# Side-chain substitutions in a nanobody directed at a TusA family sulfurtransferase

An aspartate on a β-strand, within reach of both a tyrosine and a lysine of the starting nanobody (VHH), was the most distinctive residue of this site on the sulfurtransferase TusA family protein from Neobacillus drentensis. All structures and changes in binding were computed, not measured.

Target sequence: MALHYIPDLIYDGELAGIGELINNLLLKMGSLERGQIIEVIFNDPSARENLQAWCSVQNFTILDKKDFGSTSYYFIKKY

Starting nanobody: EVQLVESGGGVVQPGGSLRLSCVASRITGRIRYVAWYRQTPGNQRDWLATIYKDDGTKYADSVKGRFTVSRDNAKNTVYLQMNSLRPEDTALYYCRDLVRGYWGQGTLVTVSS

Backbone model:
């Protein structure tokens, strides 16, 4: 059974396009401590694959992904 | 400077109720994502509840059904309504702005006969 992840921070990117989303997320990840979780909220379904690829390159782990309509909620852990 | 100020703590008997308030200072506008935590001496802060900007809520299993988080946007305030209080709810209670990550100083709740 998947458990709810508890974010330490939230980035609300609902108004961001993919480039702005990635840039702002990079800055937010810099402020996280190792082991902390950020919840990323965004409304661009085309950004899902790009964000997943970006996390893979950065060694950030996506713990969970939830989509409700056009809104996505990603839980990303900093190792 | 960003600051959240908790208030409403006090001493209550088991089975009682309290409502905590979390008021944000004026910084860029409205608080959007707020979580409540509590801490007992010698332990880490425990997450209790989160309210999202659309009033969506999540609760820890230990408080689900007894605690309710709500918001008044006109007052830029988030509330934690605590019902059916138990001695184990005795703790220092904190709210946190999840966008910026700041903590307040906390408000003490003591549940004791």
């Amino acid at each position: 059974m998947a458990l709810h992840y508890i974010p330490d921070l939230i980035y609300d990117g609902e108004l961001a396009g993919i480039g702005e989303l990635i840039n702002n997320l990079l800055l937010k990840m810099g402020s996280l401590e190792r082991g902390q979780i950020i919840e990323v909220i965004f409304n661009d379904p085309s950004a899902r694959e790009n964000l997943q690829a970006w996390c893979s390159v950065q060694n950030f782990t996506i713990l969970d992904k939830k989509d409700f309509g056009s809104t996505s909620y990603y839980f990303i852990k900093k190792y | 400077e960003v600051q959240l100020v908790e208030s409403g703590g006090g001493v209550v008997q088991p089975g009682g109720s309290l409502r905590l308030s979390c008021v944000a200072s004026r910084i860029t506008g409205r608080i959007r994502y707020v979580a409540w935590y509590r801490q007992t001496p010698g332990n880490q802060r425990d997450w209790l509840a989160t309210i999202y900007k659309d009033d969506g809520t999540k609760y820890a299993d230990s408080v689900k059904g007894r605690f309710t988080v709500s918001r008044d946007n006109a007052k830029n305030t988030v509330y934690l309504q605590m019902n059916s209080l138990r001695p184990e709810d005795t703790a220092l209670y904190y709210c946190r702005d999840l966008v910026r990550g700041y903590w307040g100083q906390g408000t003490l709740v003591t549940v004791s006969s």

Residues were numbered sequentially along each chain, not by an antibody scheme. The aspartate, target Asp12, lay in a site combining other acidic residues (Asp8, Glu14, Glu39) with hydrophobic ones (Ile6, Ile10, Ile41). Each variant was made from and compared with the working design, the best up to that point.

## 1. Ile31Leu

Binder Ile31, in CDR1, had no persistent contact with the target. Exchanging it for leucine left predicted affinity about the same, and isoleucine stayed. Leucine found no steady partner either, which probably explained the indifference.

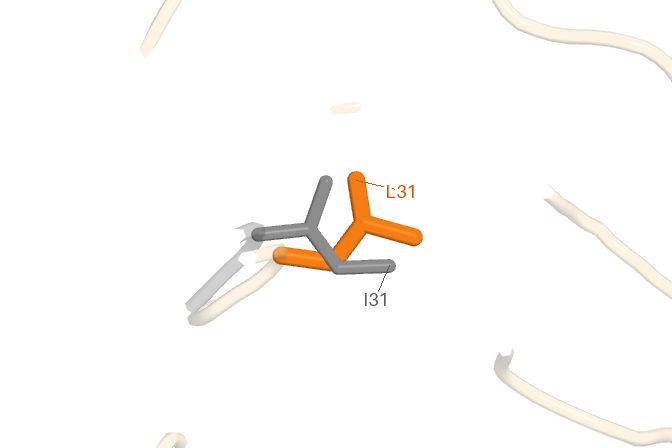
Ile31Leu, with the old side chain gray and the new one orange; target residues, blue in close-ups, were too distant to draw. Only one of the repeated predictions is pictured each time, with dashes for its possible hydrogen bonds; the discussion ignores those that don't recur across predictions.

## 2. Tyr52Arg and Leu98Phe

Arginine replaced CDR2 Tyr52, which rested against target Ile10 and Glu39 and hydrogen-bonded to the latter. Phenylalanine replaced CDR3 Leu98, which met Ile10 through packing and a backbone-to-backbone hydrogen bond. The variant was a poorer predicted binder and was dropped. It could not be placed reliably on the target; disturbed packing around Ile10 was plausible, but neither substitution could be singled out.

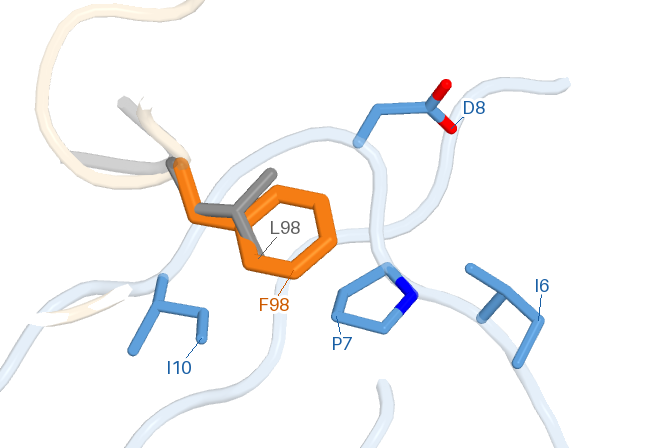
Leu98Phe with target Ile6, Pro7, Asp8 and Ile10.

## 3. Lys53Asn and Gly101Leu

CDR2 Lys53, salt-bridged to target Asp12 and Glu14, became asparagine, while CDR3 Gly101, which grazed target Leu9, became leucine. Predicted affinity was far lower, and neither substitution was kept. No dependable pose emerged. Losing the positive charge may have mattered, as may adding bulk at a flexible glycine.

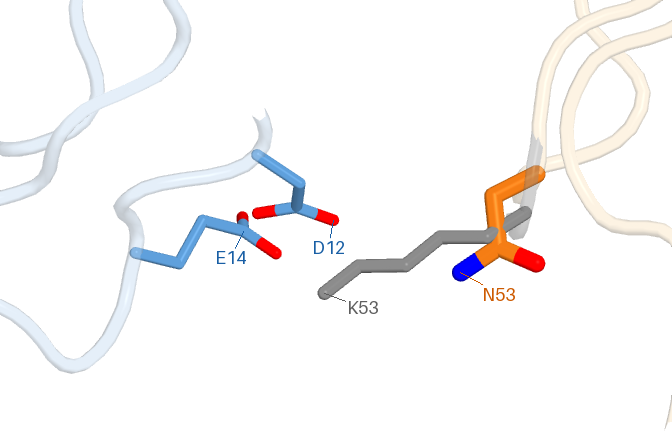
Lys53Asn with target Asp12 and Glu14.

## 4. Lys58Phe

Phenylalanine was introduced in CDR2 for Lys58, which only brushed target His4, Tyr5 and Phe75. Predicted affinity was higher, and this became the working design. The ring lay against target Met1, Ala2 and Leu3. A broad, flat side chain probably suited this nonpolar N-terminal stretch better than a flexible lysine did.

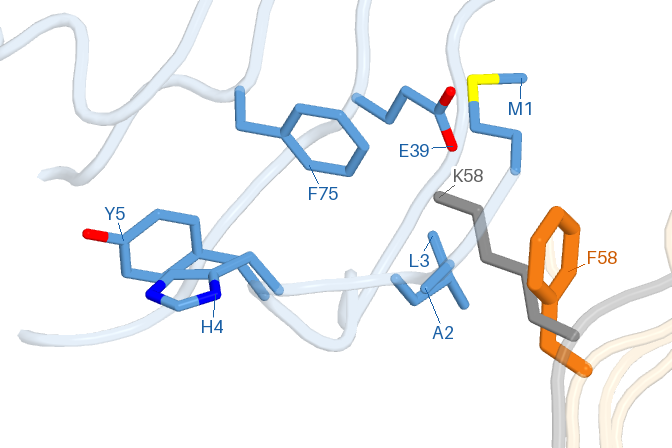
Lys58Phe with target Met1 through Tyr5, Glu39 and Phe75.

## 5. Tyr33Leu

Leucine took the place of CDR1 Tyr33, which packed against target Ile10, Asp12 and Ile41 and hydrogen-bonded to Asp12. The result was a far poorer predicted binder, so tyrosine remained. The variant's pose was uncertain. Leucine preserved hydrophobicity but lacked the ring and hydroxyl that apparently let tyrosine serve both the isoleucines and the aspartate.

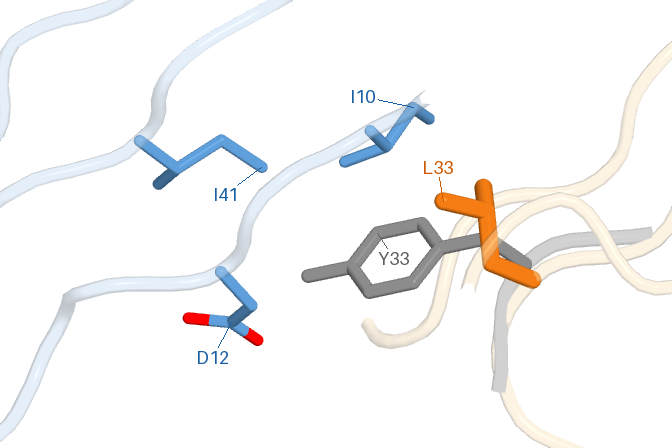
Tyr33Leu, laid onto the earlier design's pose, with target Ile10, Asp12 and Ile41.

## 6. Arg96Asn

CDR3 Arg96, hydrogen-bonded to the backbone of target Asp8, was changed to asparagine. Predicted affinity hardly moved, and the working design kept arginine. The shorter asparagine only skimmed Asp8, suggesting that the hydrogen bond had offered little net benefit.

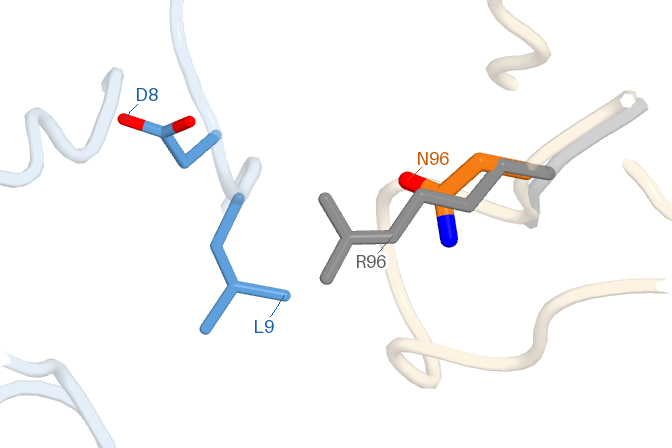
Arg96Asn with target Asp8 and Leu9.

## 7. Tyr33Val

Binder Tyr33, which spanned target Ile10, Asp12 and Ile41, was replaced with valine. Predicted affinity was much lower, and the variant was set aside. Its contacts could not be assigned with confidence. Short, branched valine presumably could not cover the isoleucines, and like leucine it offered Asp12 no side-chain hydrogen bond.

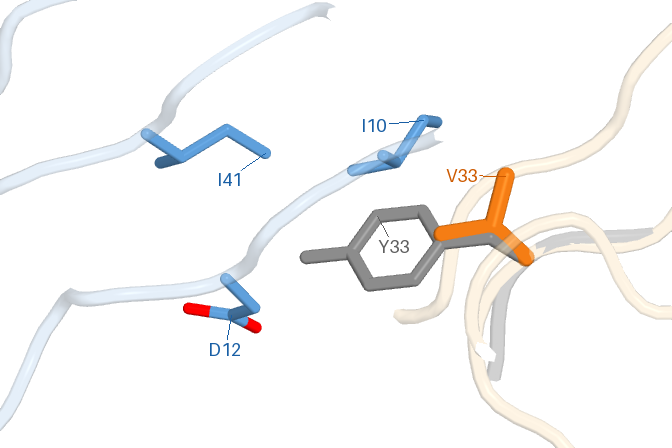
Tyr33Val, laid onto the earlier design's pose, with target Ile10, Asp12 and Ile41.

## 8. Tyr52Asn

Asparagine was substituted for binder Tyr52, the partner of target Ile10 and Glu39. This gave a much poorer predicted binder, and tyrosine was retained. No trustworthy pose was obtained. Although asparagine can donate hydrogen bonds, it was probably too short to reach Glu39 and too polar to replace the ring against Ile10.

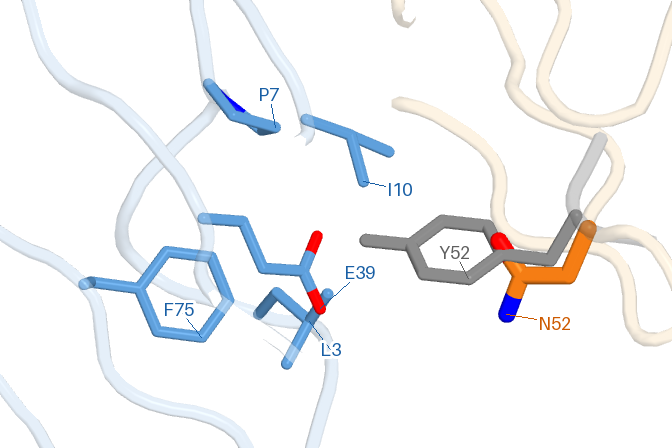
Tyr52Asn with target Leu3, Pro7, Ile10, Glu39 and Phe75.

## 9. Phe58Arg

Binder Phe58, lying against target Met1, Ala2 and Leu3, became arginine. The two designs were comparable predicted binders, so phenylalanine stayed. Arginine made only glancing contact with target Glu39 and Phe75. The contacts did not explain the tie, which suggested that N-terminal packing was not the only way to improve on lysine.

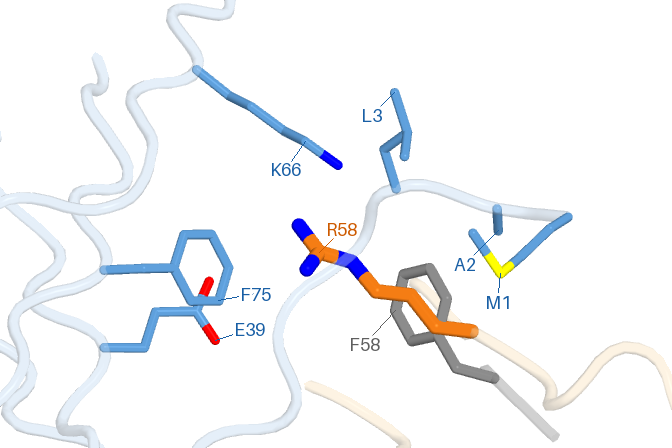
Phe58Arg with target Met1, Ala2, Leu3, Glu39, Lys66 and Phe75.

## 10. Val99Ser

Serine replaced CDR3 Val99, whose backbone hydrogen-bonded to target Lys28. The variant was a better predicted binder and became the working design, now carrying Phe58 and Ser99. Serine made the same backbone bond, so no new contact accounted for the gain. A small polar side chain may simply have suited this loop position better.

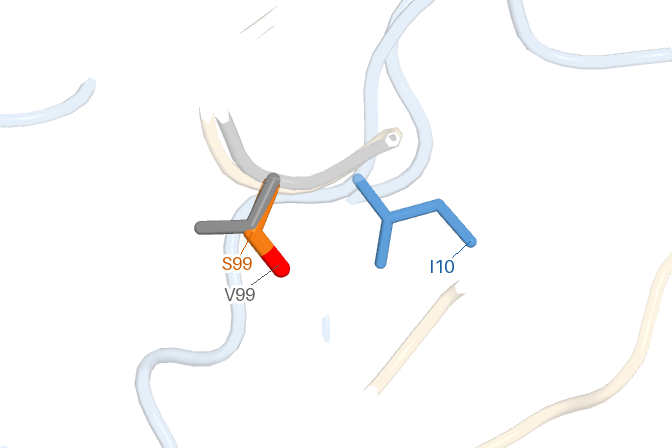
Val99Ser with target Ile10.

## 11. Arg32Leu

CDR1 Arg32, which formed a salt bridge with target Asp12 in the working design, was exchanged for leucine. Predicted affinity was essentially unchanged, and arginine was kept. Leucine made no lasting target contact. The bridge seemed dispensable, perhaps because binder Tyr33 and Lys53 already engaged Asp12.

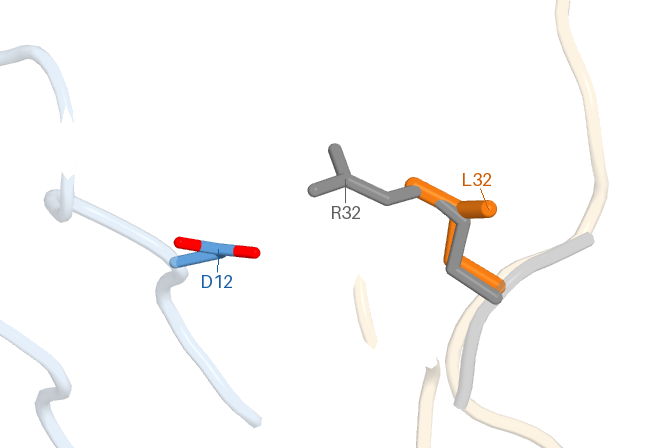
Arg32Leu with target Asp12.

## 12. Lys53Thr

Binder Lys53, paired with target Asp12 and Glu14, was changed to threonine. Lower predicted affinity followed, and lysine remained. Threonine held no steady contact, and binder Phe58 also lost its packing against target Ala2. Consistent with the earlier asparagine variant, the acidic pair appeared to favor a long, positively charged side chain.

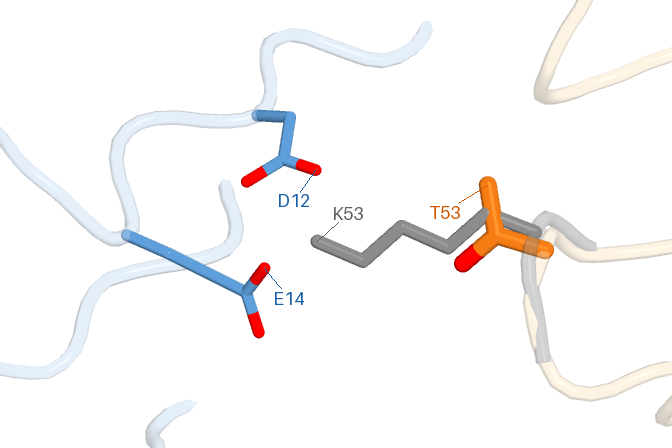
Lys53Thr with target Asp12 and Glu14.

## 13. Tyr33Arg

Arginine was put in place of binder Tyr33, which covered target Ile10 and Ile41 and bonded to Asp12. This was a poorer predicted binder and was not carried forward. The nanobody adopted a different pose, in which Arg33 formed a salt bridge with target Glu39, hydrogen-bonded to the Tyr5 backbone and lay against Tyr73 and Phe75. That arrangement apparently did not make up for losing tyrosine's fit.

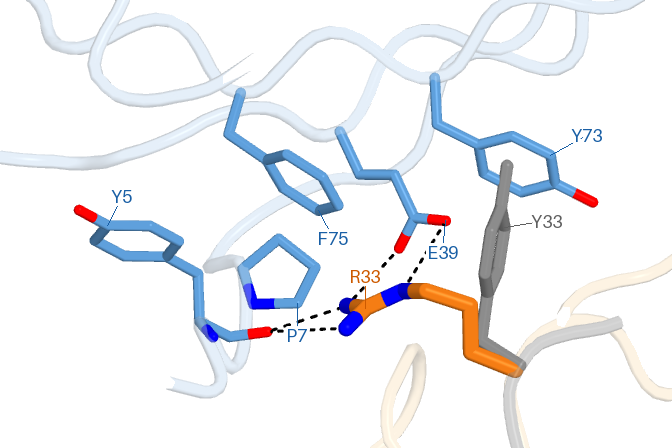
Tyr33Arg, with the old binder laid onto the new pose, beside target Tyr5, Pro7, Glu39, Tyr73 and Phe75.

## 14. Phe58Gln and Ser99Tyr

Glutamine replaced binder Phe58, which rested on the target's N-terminus, and tyrosine replaced Ser99, whose backbone bonded to target Lys28. Predicted affinity was far lower, and both substitutions were discarded. The complex could not be modelled confidently. Loss of the ring at 58, added bulk at 99, or both could have been responsible.

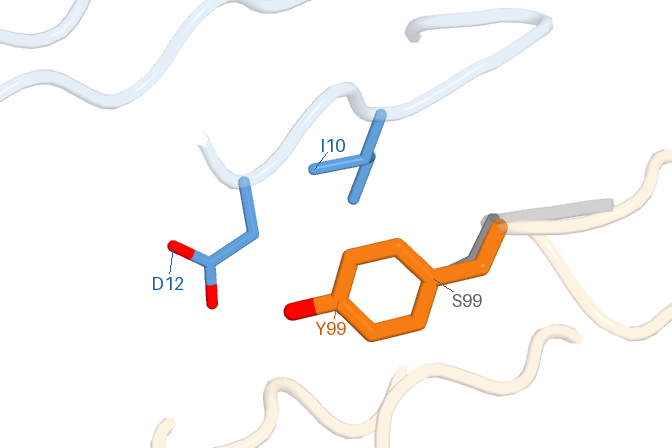
Ser99Tyr, laid onto the earlier design's pose, with target Ile10 and Asp12.

## 15. Phe58Tyr

Binder Phe58, in contact with target Met1, Ala2 and Leu3, became tyrosine. With predicted affinity about level, the working design stood. Tyrosine packed against Leu3 alone, so a ring seemed adequate here with or without a hydroxyl.

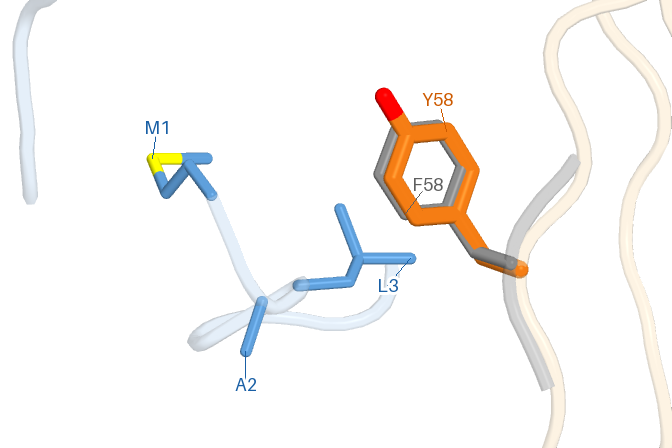
Phe58Tyr with target Met1, Ala2 and Leu3.

## 16. Arg96Tyr and Ser99Asp

Binder Arg96, bonded to the backbone of target Asp8, became tyrosine, and Ser99, bonded through its own backbone to target Lys28, became aspartate. Together they gave higher predicted affinity, and both were adopted. Each hydrogen bond persisted, and Tyr96 also packed against Asp8. Binder Leu98 gained contact with target Pro7, while Phe58 lost contact with Ala2. The added packing may have helped, as may a negative charge near Lys28, although no salt bridge was seen there. Neither substitution was tested alone.

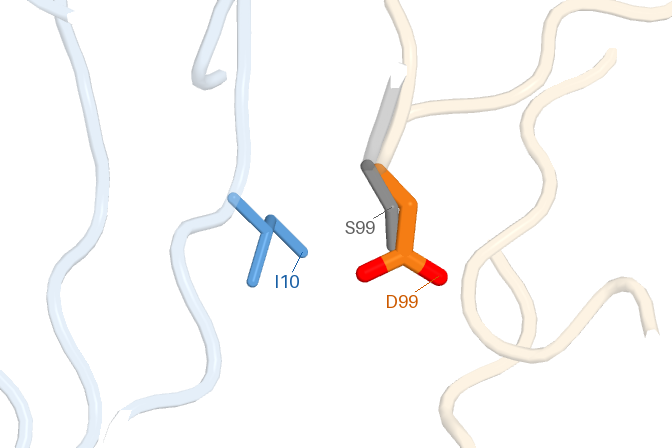
Ser99Asp with target Ile10.

## The final design and the preferences of the site

Variant 16 was the best overall, differing from the start by Lys58Phe, Arg96Tyr and Val99Asp. It was a far better predicted binder than the starting nanobody, and its interface was modelled with moderate confidence.

Final nanobody: EVQLVESGGGVVQPGGSLRLSCVASRITGRIRYVAWYRQTPGNQRDWLATIYKDDGTFYADSVKGRFTVSRDNAKNTVYLQMNSLRPEDTALYYCYDLDRGYWGQGTLVTVSS

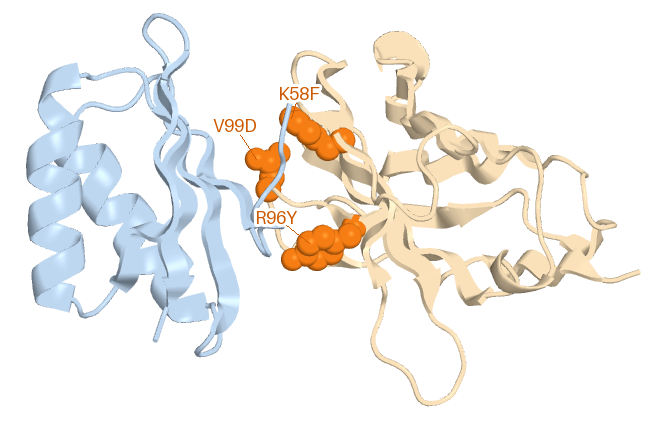
The whole final complex, with the target pale blue, the binder pale orange and the side chains that differ from the start as orange spheres.

The predictions favored an interface carried by binder Tyr33, Tyr52 and Lys53. Each tyrosine combined packing against isoleucine with a hydrogen bond to a target carboxylate, Asp12 for Tyr33 and Glu39 for Tyr52, while the lysine bridged target Asp12 and Glu14. Binder Leu98 paired with the backbone of target Ile10, and framework Trp47 covered target Leu3 and Ile6, but neither contribution was isolated.

Around this core, the predictions favored phenylalanine over lysine at binder position 58, with tyrosine and arginine doing about as well as phenylalanine. They also favored a small polar residue at 99, either serine or, together with Tyr96, aspartate. Positions 31, 32 and 96 tolerated the single substitutions tried. The changes to avoid were aliphatic residues or arginine at 33, loss of the ring at 52, short neutral residues at 53 and, less certainly, a bulky side chain at 99.